# Fitting a nanobody to a bacterial DUF1795 protein

How does a binder grip a surface that is part greasy and part charged? On this bacterial DUF1795 domain-containing protein, aromatic and aliphatic side chains lie among polar ones, across a sheet, its loops and a helix. Covering the greasy parts can pay, but polar groups stripped of water need new partners.

Target: MQRKKMFTKNKNKKAPLPGGTILLNKLFEMKLPPDWTDQSIYRFEGPEEDGIRHNIYLNIEHNVESGDIIEYAQKNMNAVAQELQGYEELKQGQVTLTNGIPAFEVVYKWCPVEDREVYQRVVYVLIRHTGYILTATFSKKSWKTYGPVVNKILMSFSVPRFGER

Starting nanobody: QVQLVESGGGLVQAGGSLRLSCAASGYTDNIQYMGWFRQAPGKEREGVAAMNYPEGETLYADSVKGRFTISRDKGKNTVYLQMDSLKPEDTATYYCAAVLLRPSTPFKKQWGQGTQVTVSS

A model of the two together, with the target as the first chain:
Amino acid sequence: MQRKKMFTKNKNKKAPLPGGTILLNKLFEMKLPPDWTDQSIYRFEGPEEDGIRHNIYLNIEHNVESGDIIEYAQKNMNAVAQELQGYEELKQGQVTLTNGIPAFEVVYKWCPVEDREVYQRVVYVLIRHTGYILTATFSKKSWKTYGPVVNKILMSFSVPRFGER
Amino acid sequence: QVQLVESGGGLVQAGGSLRLSCAASGYTDNIQYMGWFRQAPGKEREGVAAMNYPEGETLYADSVKGRFTISRDKGKNTVYLQMDSLKPEDTATYYCAAVLLRPSTPFKKQWGQGTQVTVSS
């Protein structure tokens, strides 16, 4: 007989549904030799609107030499701007995440094809020598209709044990 | 490094069809977009079809919407461009491109070498 109701709450860390899902860190650990690198990229999906499935990518960059979040973010965005067709920066600036972590935000659009714009909001976080890059993608319409929801998600980003010890 | 190899170009009469293929090889784990650009003599290179590669969502330029269809074979890291109802103004060199997203590097675009499509009246 195989059932546990619809779902097991084994780890007890499941957030209340309205207004928050706490995304727990890894369920595993693995030892890597010093000459191996973590190339993980995390992707989260939301609902589809206007032909676009909302998503957020999280990239983690290790061994970042810069200690300045503005320099880190601008260097990254300068490289991105050279690669993306039709790139136009719409705004940038420092922001503070809900939990008090300093961050830097860039919003831009670009054209994967003629006549079609894609909007992206990027949030940069730099803690010690680890860079976190959160990228959300929208259509022109969904930027206005769903952007605030995704912004709340981005602003909720936190690094466990930040500042501990 | 990612390598992109196009195939399927050729000569076709107006109203006809062609199917282009673009196979990606090498380090392909983090392809964010794959798509097709074209360049006619004397014109700038323009993007005509693209796919958000992990999710499979597609975008088309107005000039080809309804006539061109981009699709993929995820197991082979290959995208296809089905071109139907071809017009002489579709004559161009068609290039495959990929945009890669990597944890420690910014976006990087890679290009294929191009394949000629000629649509005769």

The structures and outcomes here are a model's predictions, plausible but never measured. Numbering runs sequentially along each chain, without an antibody scheme. Every swap is in the binder, and each mutant is compared with the working design, the best so far.

## CDR3 and the surface around target Trp110

Q: What does proline 106 to serine do to affinity?

A: Predicted affinity barely moves, so proline stays. In CDR3, it rests against target Ala79, whereas serine only grazes target Asn76 and Val80. The proline's contact seems to contribute little.

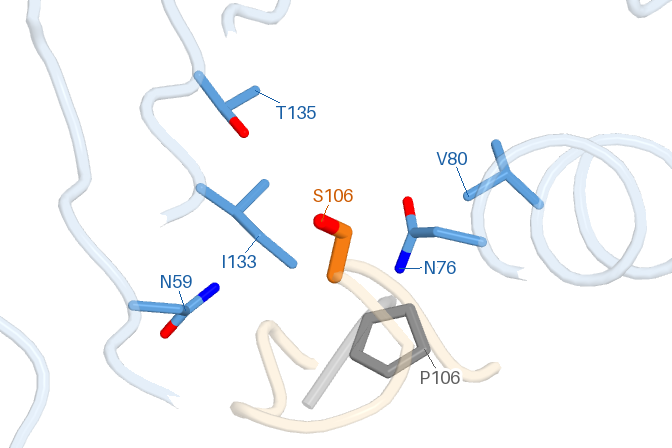
Proline 106 to serine near target Asn76 and Val80, with the old binder laid onto the new pose (old side chain gray, new orange, target blue). Throughout, dashed lines are the polar contacts of just the one model drawn; the text goes by what most predictions agree on, which may be fewer bonds.

Q: What is leucine 59 to asparagine likely to do to binding?

A: Likely diminish it, so leucine stays. This CDR2 residue lies against target Pro112, and the mutant finds no reliable placement. A polar amide probably suits that nonpolar ring poorly.

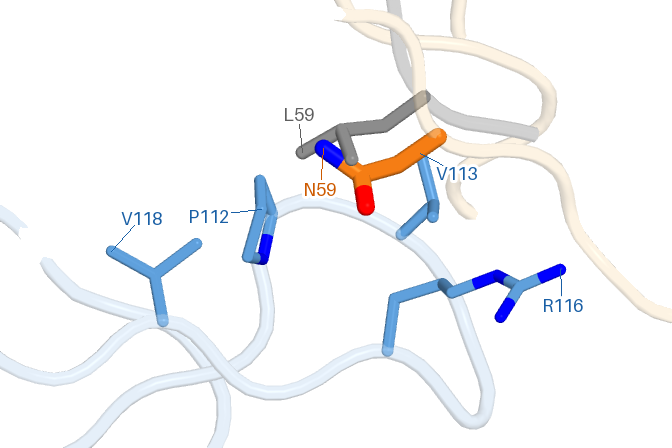
Leucine 59 to asparagine near target Pro112, Val113 and Val118.

Q: Phenylalanine 107 to isoleucine: keep or toss?

A: Either, as predicted binding is similar; phenylalanine stays by default. Its CDR3 ring covers target Val80 and Leu84, while isoleucine reaches only Val80. A smaller greasy group apparently suffices.

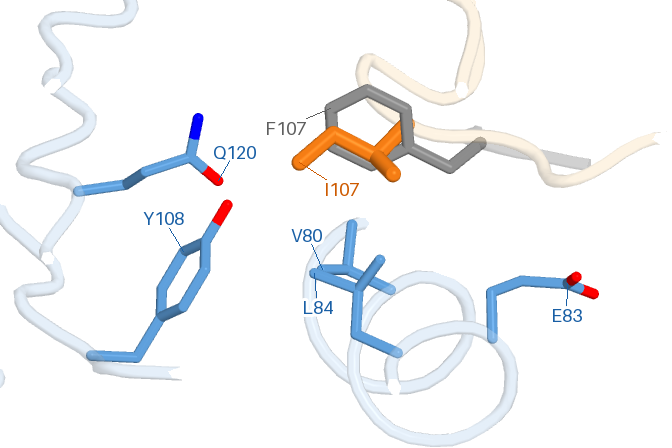
Phenylalanine 107 to isoleucine near target Val80 and Leu84.

Q: How does the tyrosine 33 to glutamine mutant compare with the working design?

A: It is predicted to bind more weakly and is dropped. This CDR1 tyrosine leans on target Trp110; with glutamine, the docking becomes uncertain. An amide may be a poor substitute for ring-against-ring contact.

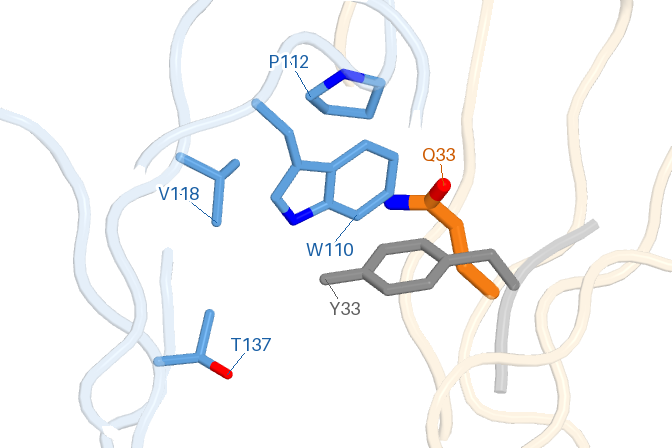
Tyrosine 33 to glutamine near target Trp110 and Pro112.

Q: Suppose we change alanine 50 to phenylalanine. What happens to binding?

A: Predicted binding decreases, so alanine remains. It just brushes target Pro112 and Val113 from CDR2, and the mutant cannot be placed with confidence. There may be no room for a ring.

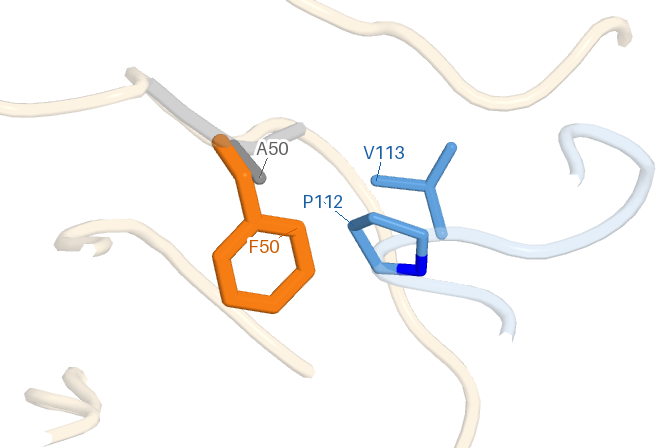
Alanine 50 to phenylalanine near target Pro112 and Val113, with the mutant laid onto the earlier pose.

Q: Is tyrosine 33 to glycine likely to strengthen binding?

A: No, it probably weakens it, and tyrosine stays. Glycine has no side chain to offer target Trp110, which may be why no dependable complex emerges.

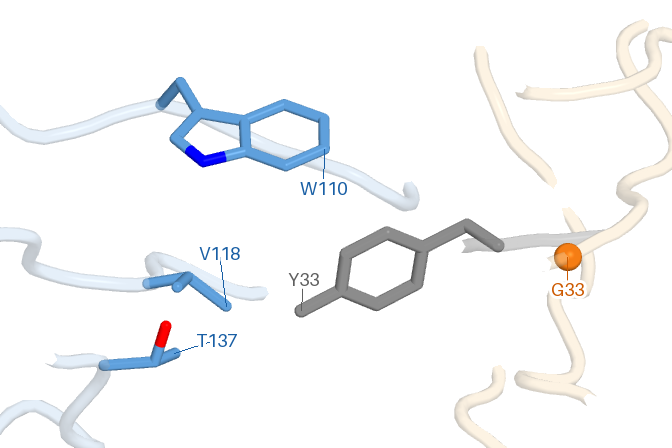
Tyrosine 33 to glycine near target Trp110 and Val118.

Q: What do leucine 59 to threonine and serine 104 to isoleucine together do to affinity?

A: They reduce predicted affinity, and neither is kept. Leucine meets target Pro112 and the CDR3 serine meets target Glu61, but the mutant's position is uncertain. Less nonpolar bulk at 59 or a greasy group beside an acid could be responsible; the pair cannot tell us which.

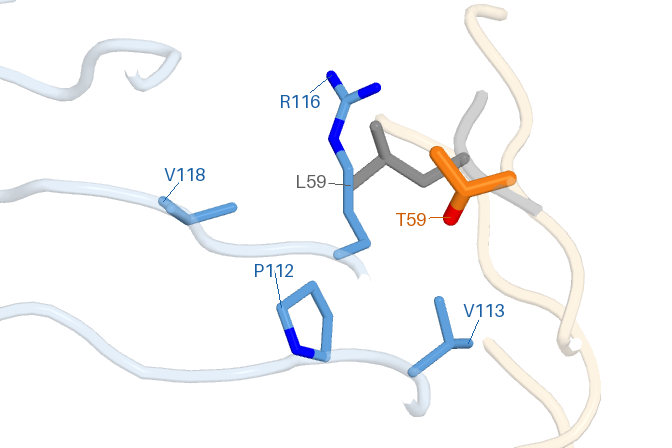
Leucine 59 to threonine near target Pro112 and Val118.

## CDR2 and neighbouring Tyr33

Q: What is asparagine 52 to arginine likely to do to binding?

A: Likely enhance it greatly, and this becomes the working design. Asparagine hardly reaches target Asn55 and Tyr57, whereas the longer arginine lies against target Ile52. Binder Tyr33 adds target Pro112, while binder Glu57 trades target Arg53, including a backbone hydrogen bond, for Gly51. Longer reach may seat the loop better, though these contacts hardly explain so large a gain.

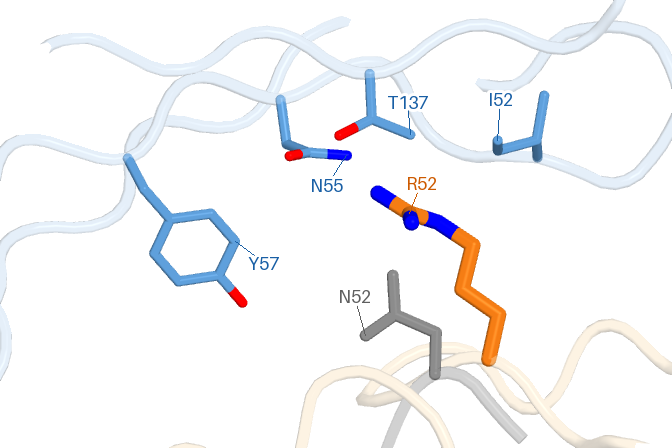
Asparagine 52 to arginine near target Ile52, Asn55 and Tyr57.

Q: Leucine 59 to tyrosine: keep or toss?

A: Either, since modelled binding is about the same; leucine stays. Tyrosine gives up target Pro112 for Val113, Arg116 and Val118. Binder Arg52 and Glu57 gain hydrogen bonds to the target's Arg53 backbone, but contacts with target Ile41 and Gly51 disappear. Gains and losses may cancel.

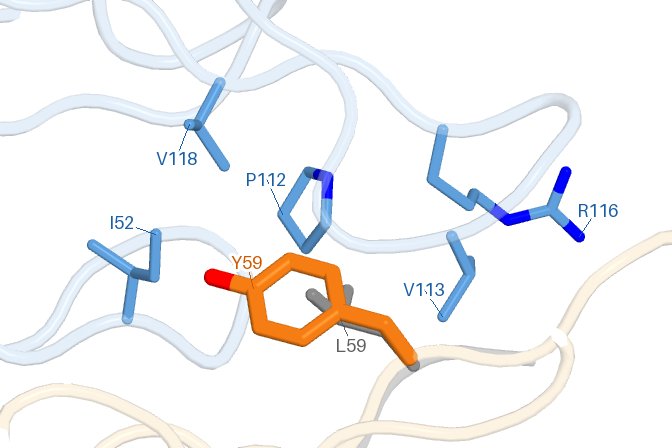
Leucine 59 to tyrosine near target Val113, Arg116 and Val118.

Q: How does the tyrosine 33 to asparagine mutant compare with the working design?

A: It is predicted to bind far more weakly and is discarded. Tyrosine now spans target Trp110 and Pro112. A short amide probably cannot cover both, and no convincing arrangement is found.

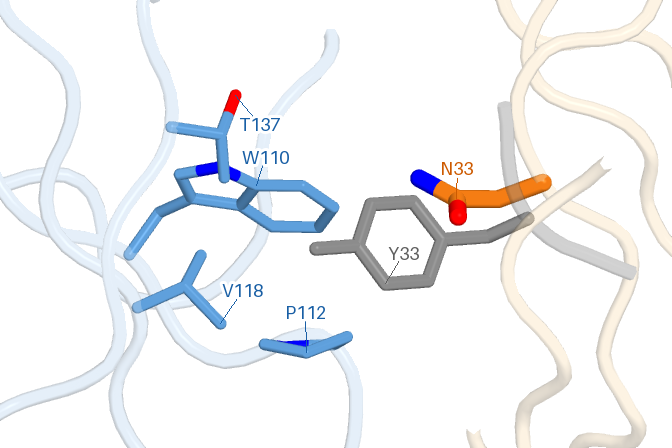
Tyrosine 33 to asparagine near target Trp110 and Pro112.

Q: Suppose we change tyrosine 33 to valine. What happens to binding?

A: Predicted binding falls sharply, so tyrosine remains. Valine is nonpolar, yet this mutant also docks unreliably. Target Trp110 and Pro112 seem to need a ring's size and shape as well as its greasiness.

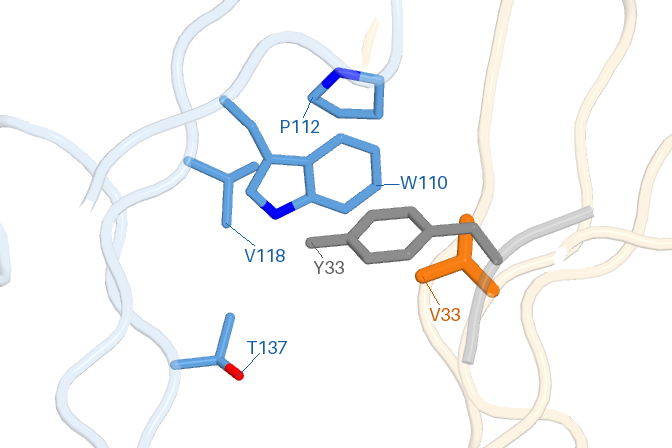
Tyrosine 33 to valine near target Trp110 and Pro112.

Q: Is proline 54 to isoleucine likely to strengthen binding?

A: Yes, likely, and it joins the working design. Both residues touch target Arg43, so the differences lie nearby. Binder Arg52 and Glu57 now hydrogen-bond to the target's Arg53 backbone, and binder Glu55 bonds to target Asn55 and escapes the like charge of target Glu45. Contacts with target Ile41 and Gly51 are lost. Removing proline's backbone constraint may let CDR2 settle better.

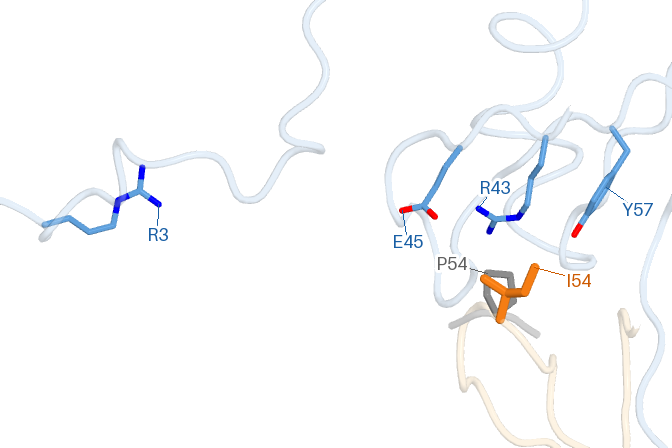
Proline 54 to isoleucine near target Arg43 and Glu45.

Q: With Ile54 in the binder, what does leucine 59 to tyrosine do to affinity?

A: It raises predicted affinity and is carried forward. Tyrosine keeps leucine's contacts with target Pro112 and Arg116 and adds Val113 and Val118. Binder Ala50 also meets target Pro112, and binder Pro106 meets target Val80. This swap was neutral earlier, so Ile54 may position the loop to use the broader ring.

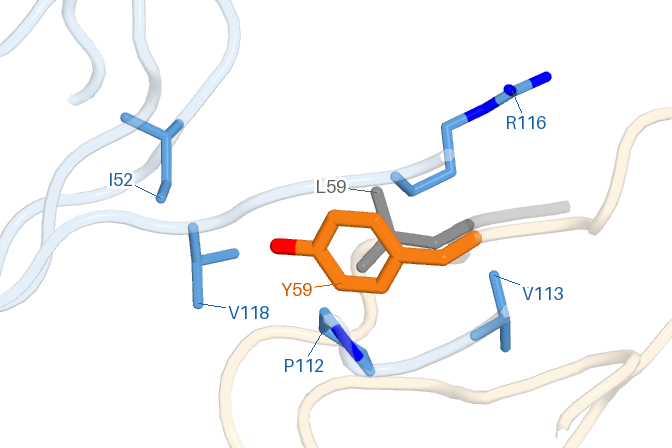
Leucine 59 to tyrosine near target Pro112, Val113, Arg116 and Val118.

## CDR3 and the other binding loops

Q: What is phenylalanine 107 to tyrosine likely to do to binding?

A: Likely very little, so phenylalanine stays. The ring still covers target Val80 and Leu84, and the hydroxyl adds a hydrogen bond to target Gln120. That bond may only repay the cost of shedding water.

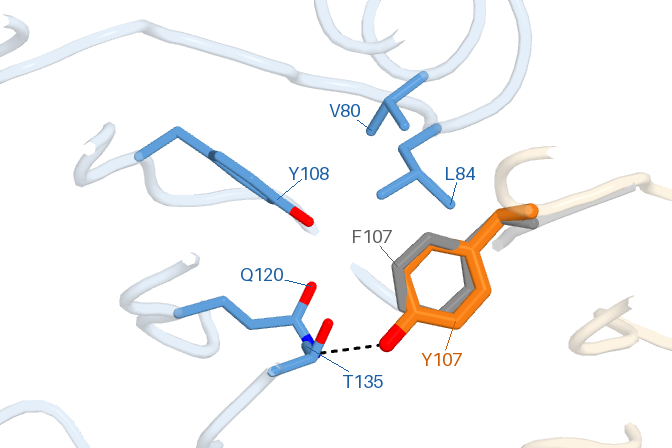
Phenylalanine 107 to tyrosine near target Val80, Leu84 and Gln120.

Q: Tyrosine 27 to phenylalanine with arginine 52 to leucine: keep or toss?

A: Toss; predicted binding worsens greatly. Tyr27 in CDR1 has no lasting target contact, whereas Arg52 touches target Ile52 and bonds to the Arg53 backbone. The mutant has no trustworthy placement. Leucine cannot make that side-chain bond, so it is the likelier culprit, though neither swap is tested alone.

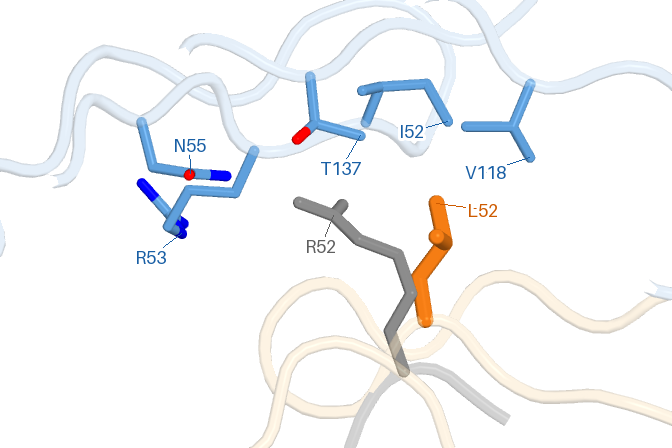
Arginine 52 to leucine near target Ile52 and Arg53.

Q: How does the arginine 102 to tyrosine mutant compare with the working design?

A: It is expected to bind about as well, and arginine remains. This CDR3 position hydrogen-bonds to target Asn59 through its backbone, which either residue can supply.

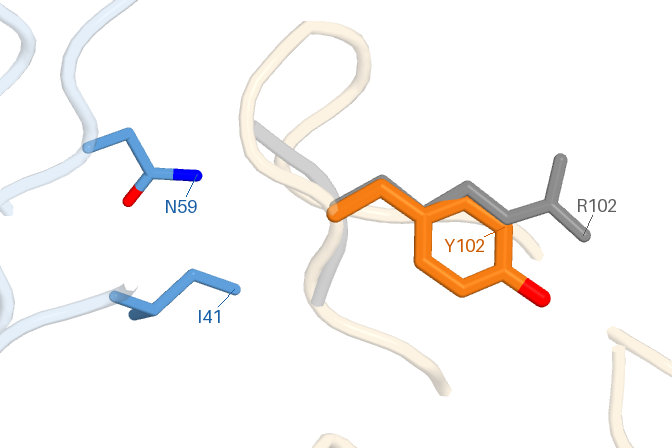
Arginine 102 to tyrosine near target Ile41 and Asn59.

Q: Suppose we change valine 99 to leucine and proline 106 to tyrosine. What happens to binding?

A: Predicted binding increases, and both CDR3 swaps enter the working design. Valine only skims target Leu84, while leucine presses against it and Trp110. Tyrosine retains proline's current contacts with target Asn76 and Val80, adds Asn59 and Ile133, and hydrogen-bonds to Thr135. Both plausibly fill empty space, but their contributions cannot be separated.

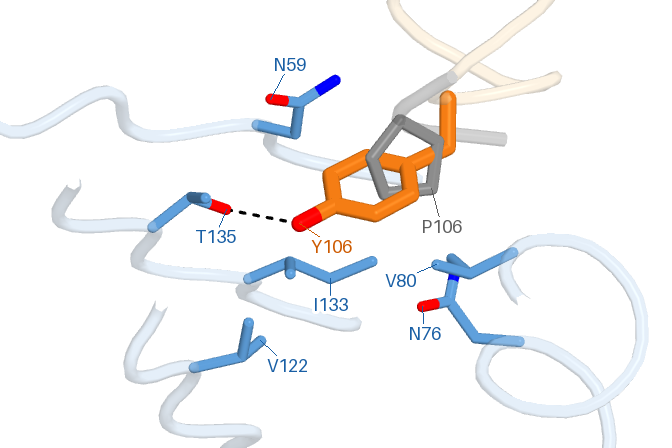
Proline 106 to tyrosine near target Val80, Ile133 and Thr135.

Q: Are tyrosine 33 to valine and arginine 102 to methionine together likely to strengthen binding?

A: No, they probably weaken it greatly, and both are dropped. Methionine preserves the backbone bond to target Asn59. Valine touches target Trp110 but loses Pro112, and binder framework residues Glu46 and Gly47 lose contact with target Glu114. Valine's earlier result on its own makes it the main suspect.

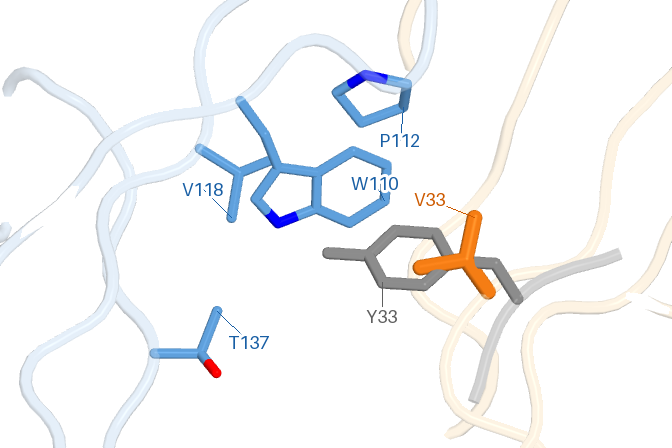
Tyrosine 33 to valine near target Trp110 and Pro112.

## What the target asks of a binder

The best design carries Arg52, Ile54, Tyr59, Leu99 and Tyr106. Its modelled interface is confident, and it is predicted to bind far better than the starting nanobody.

Final nanobody: QVQLVESGGGLVQAGGSLRLSCAASGYTDNIQYMGWFRQAPGKEREGVAAMRYIEGETYYADSVKGRFTISRDKGKNTVYLQMDSLKPEDTATYYCAALLLRPSTYFKKQWGQGTQVTVSS

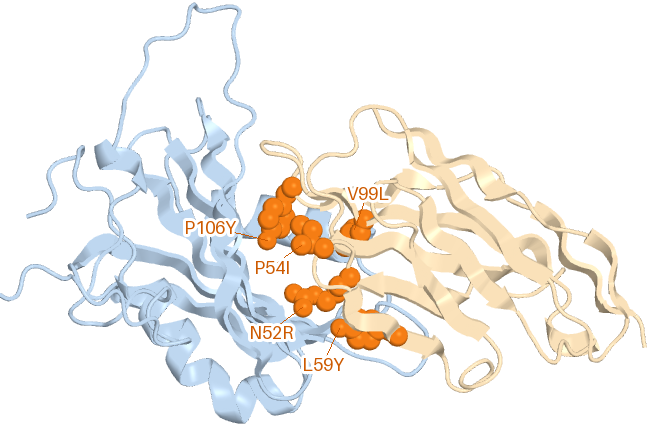
The final complex, with the target pale blue, the binder pale orange and the changed side chains as orange spheres.

The predictions favor broad rings around target Trp110 and Pro112: tyrosine at binder position 33 and, with Ile54 present, at 59. In CDR2 they favor arginine at 52, long enough to reach target Ile52 and bond to the Arg53 backbone, and isoleucine over proline at 54. In CDR3 they favor Leu99 and Tyr106 as a pair, covering nonpolar patches while the hydroxyl meets target Thr135.

Binder position 107 accepts each large, mostly nonpolar residue tried, and 102 appears to work through its backbone. The predictions argue against smaller, non-aromatic residues at 33, a bulky ring at 50, short polar side chains at 59 and, less certainly, leucine at 52.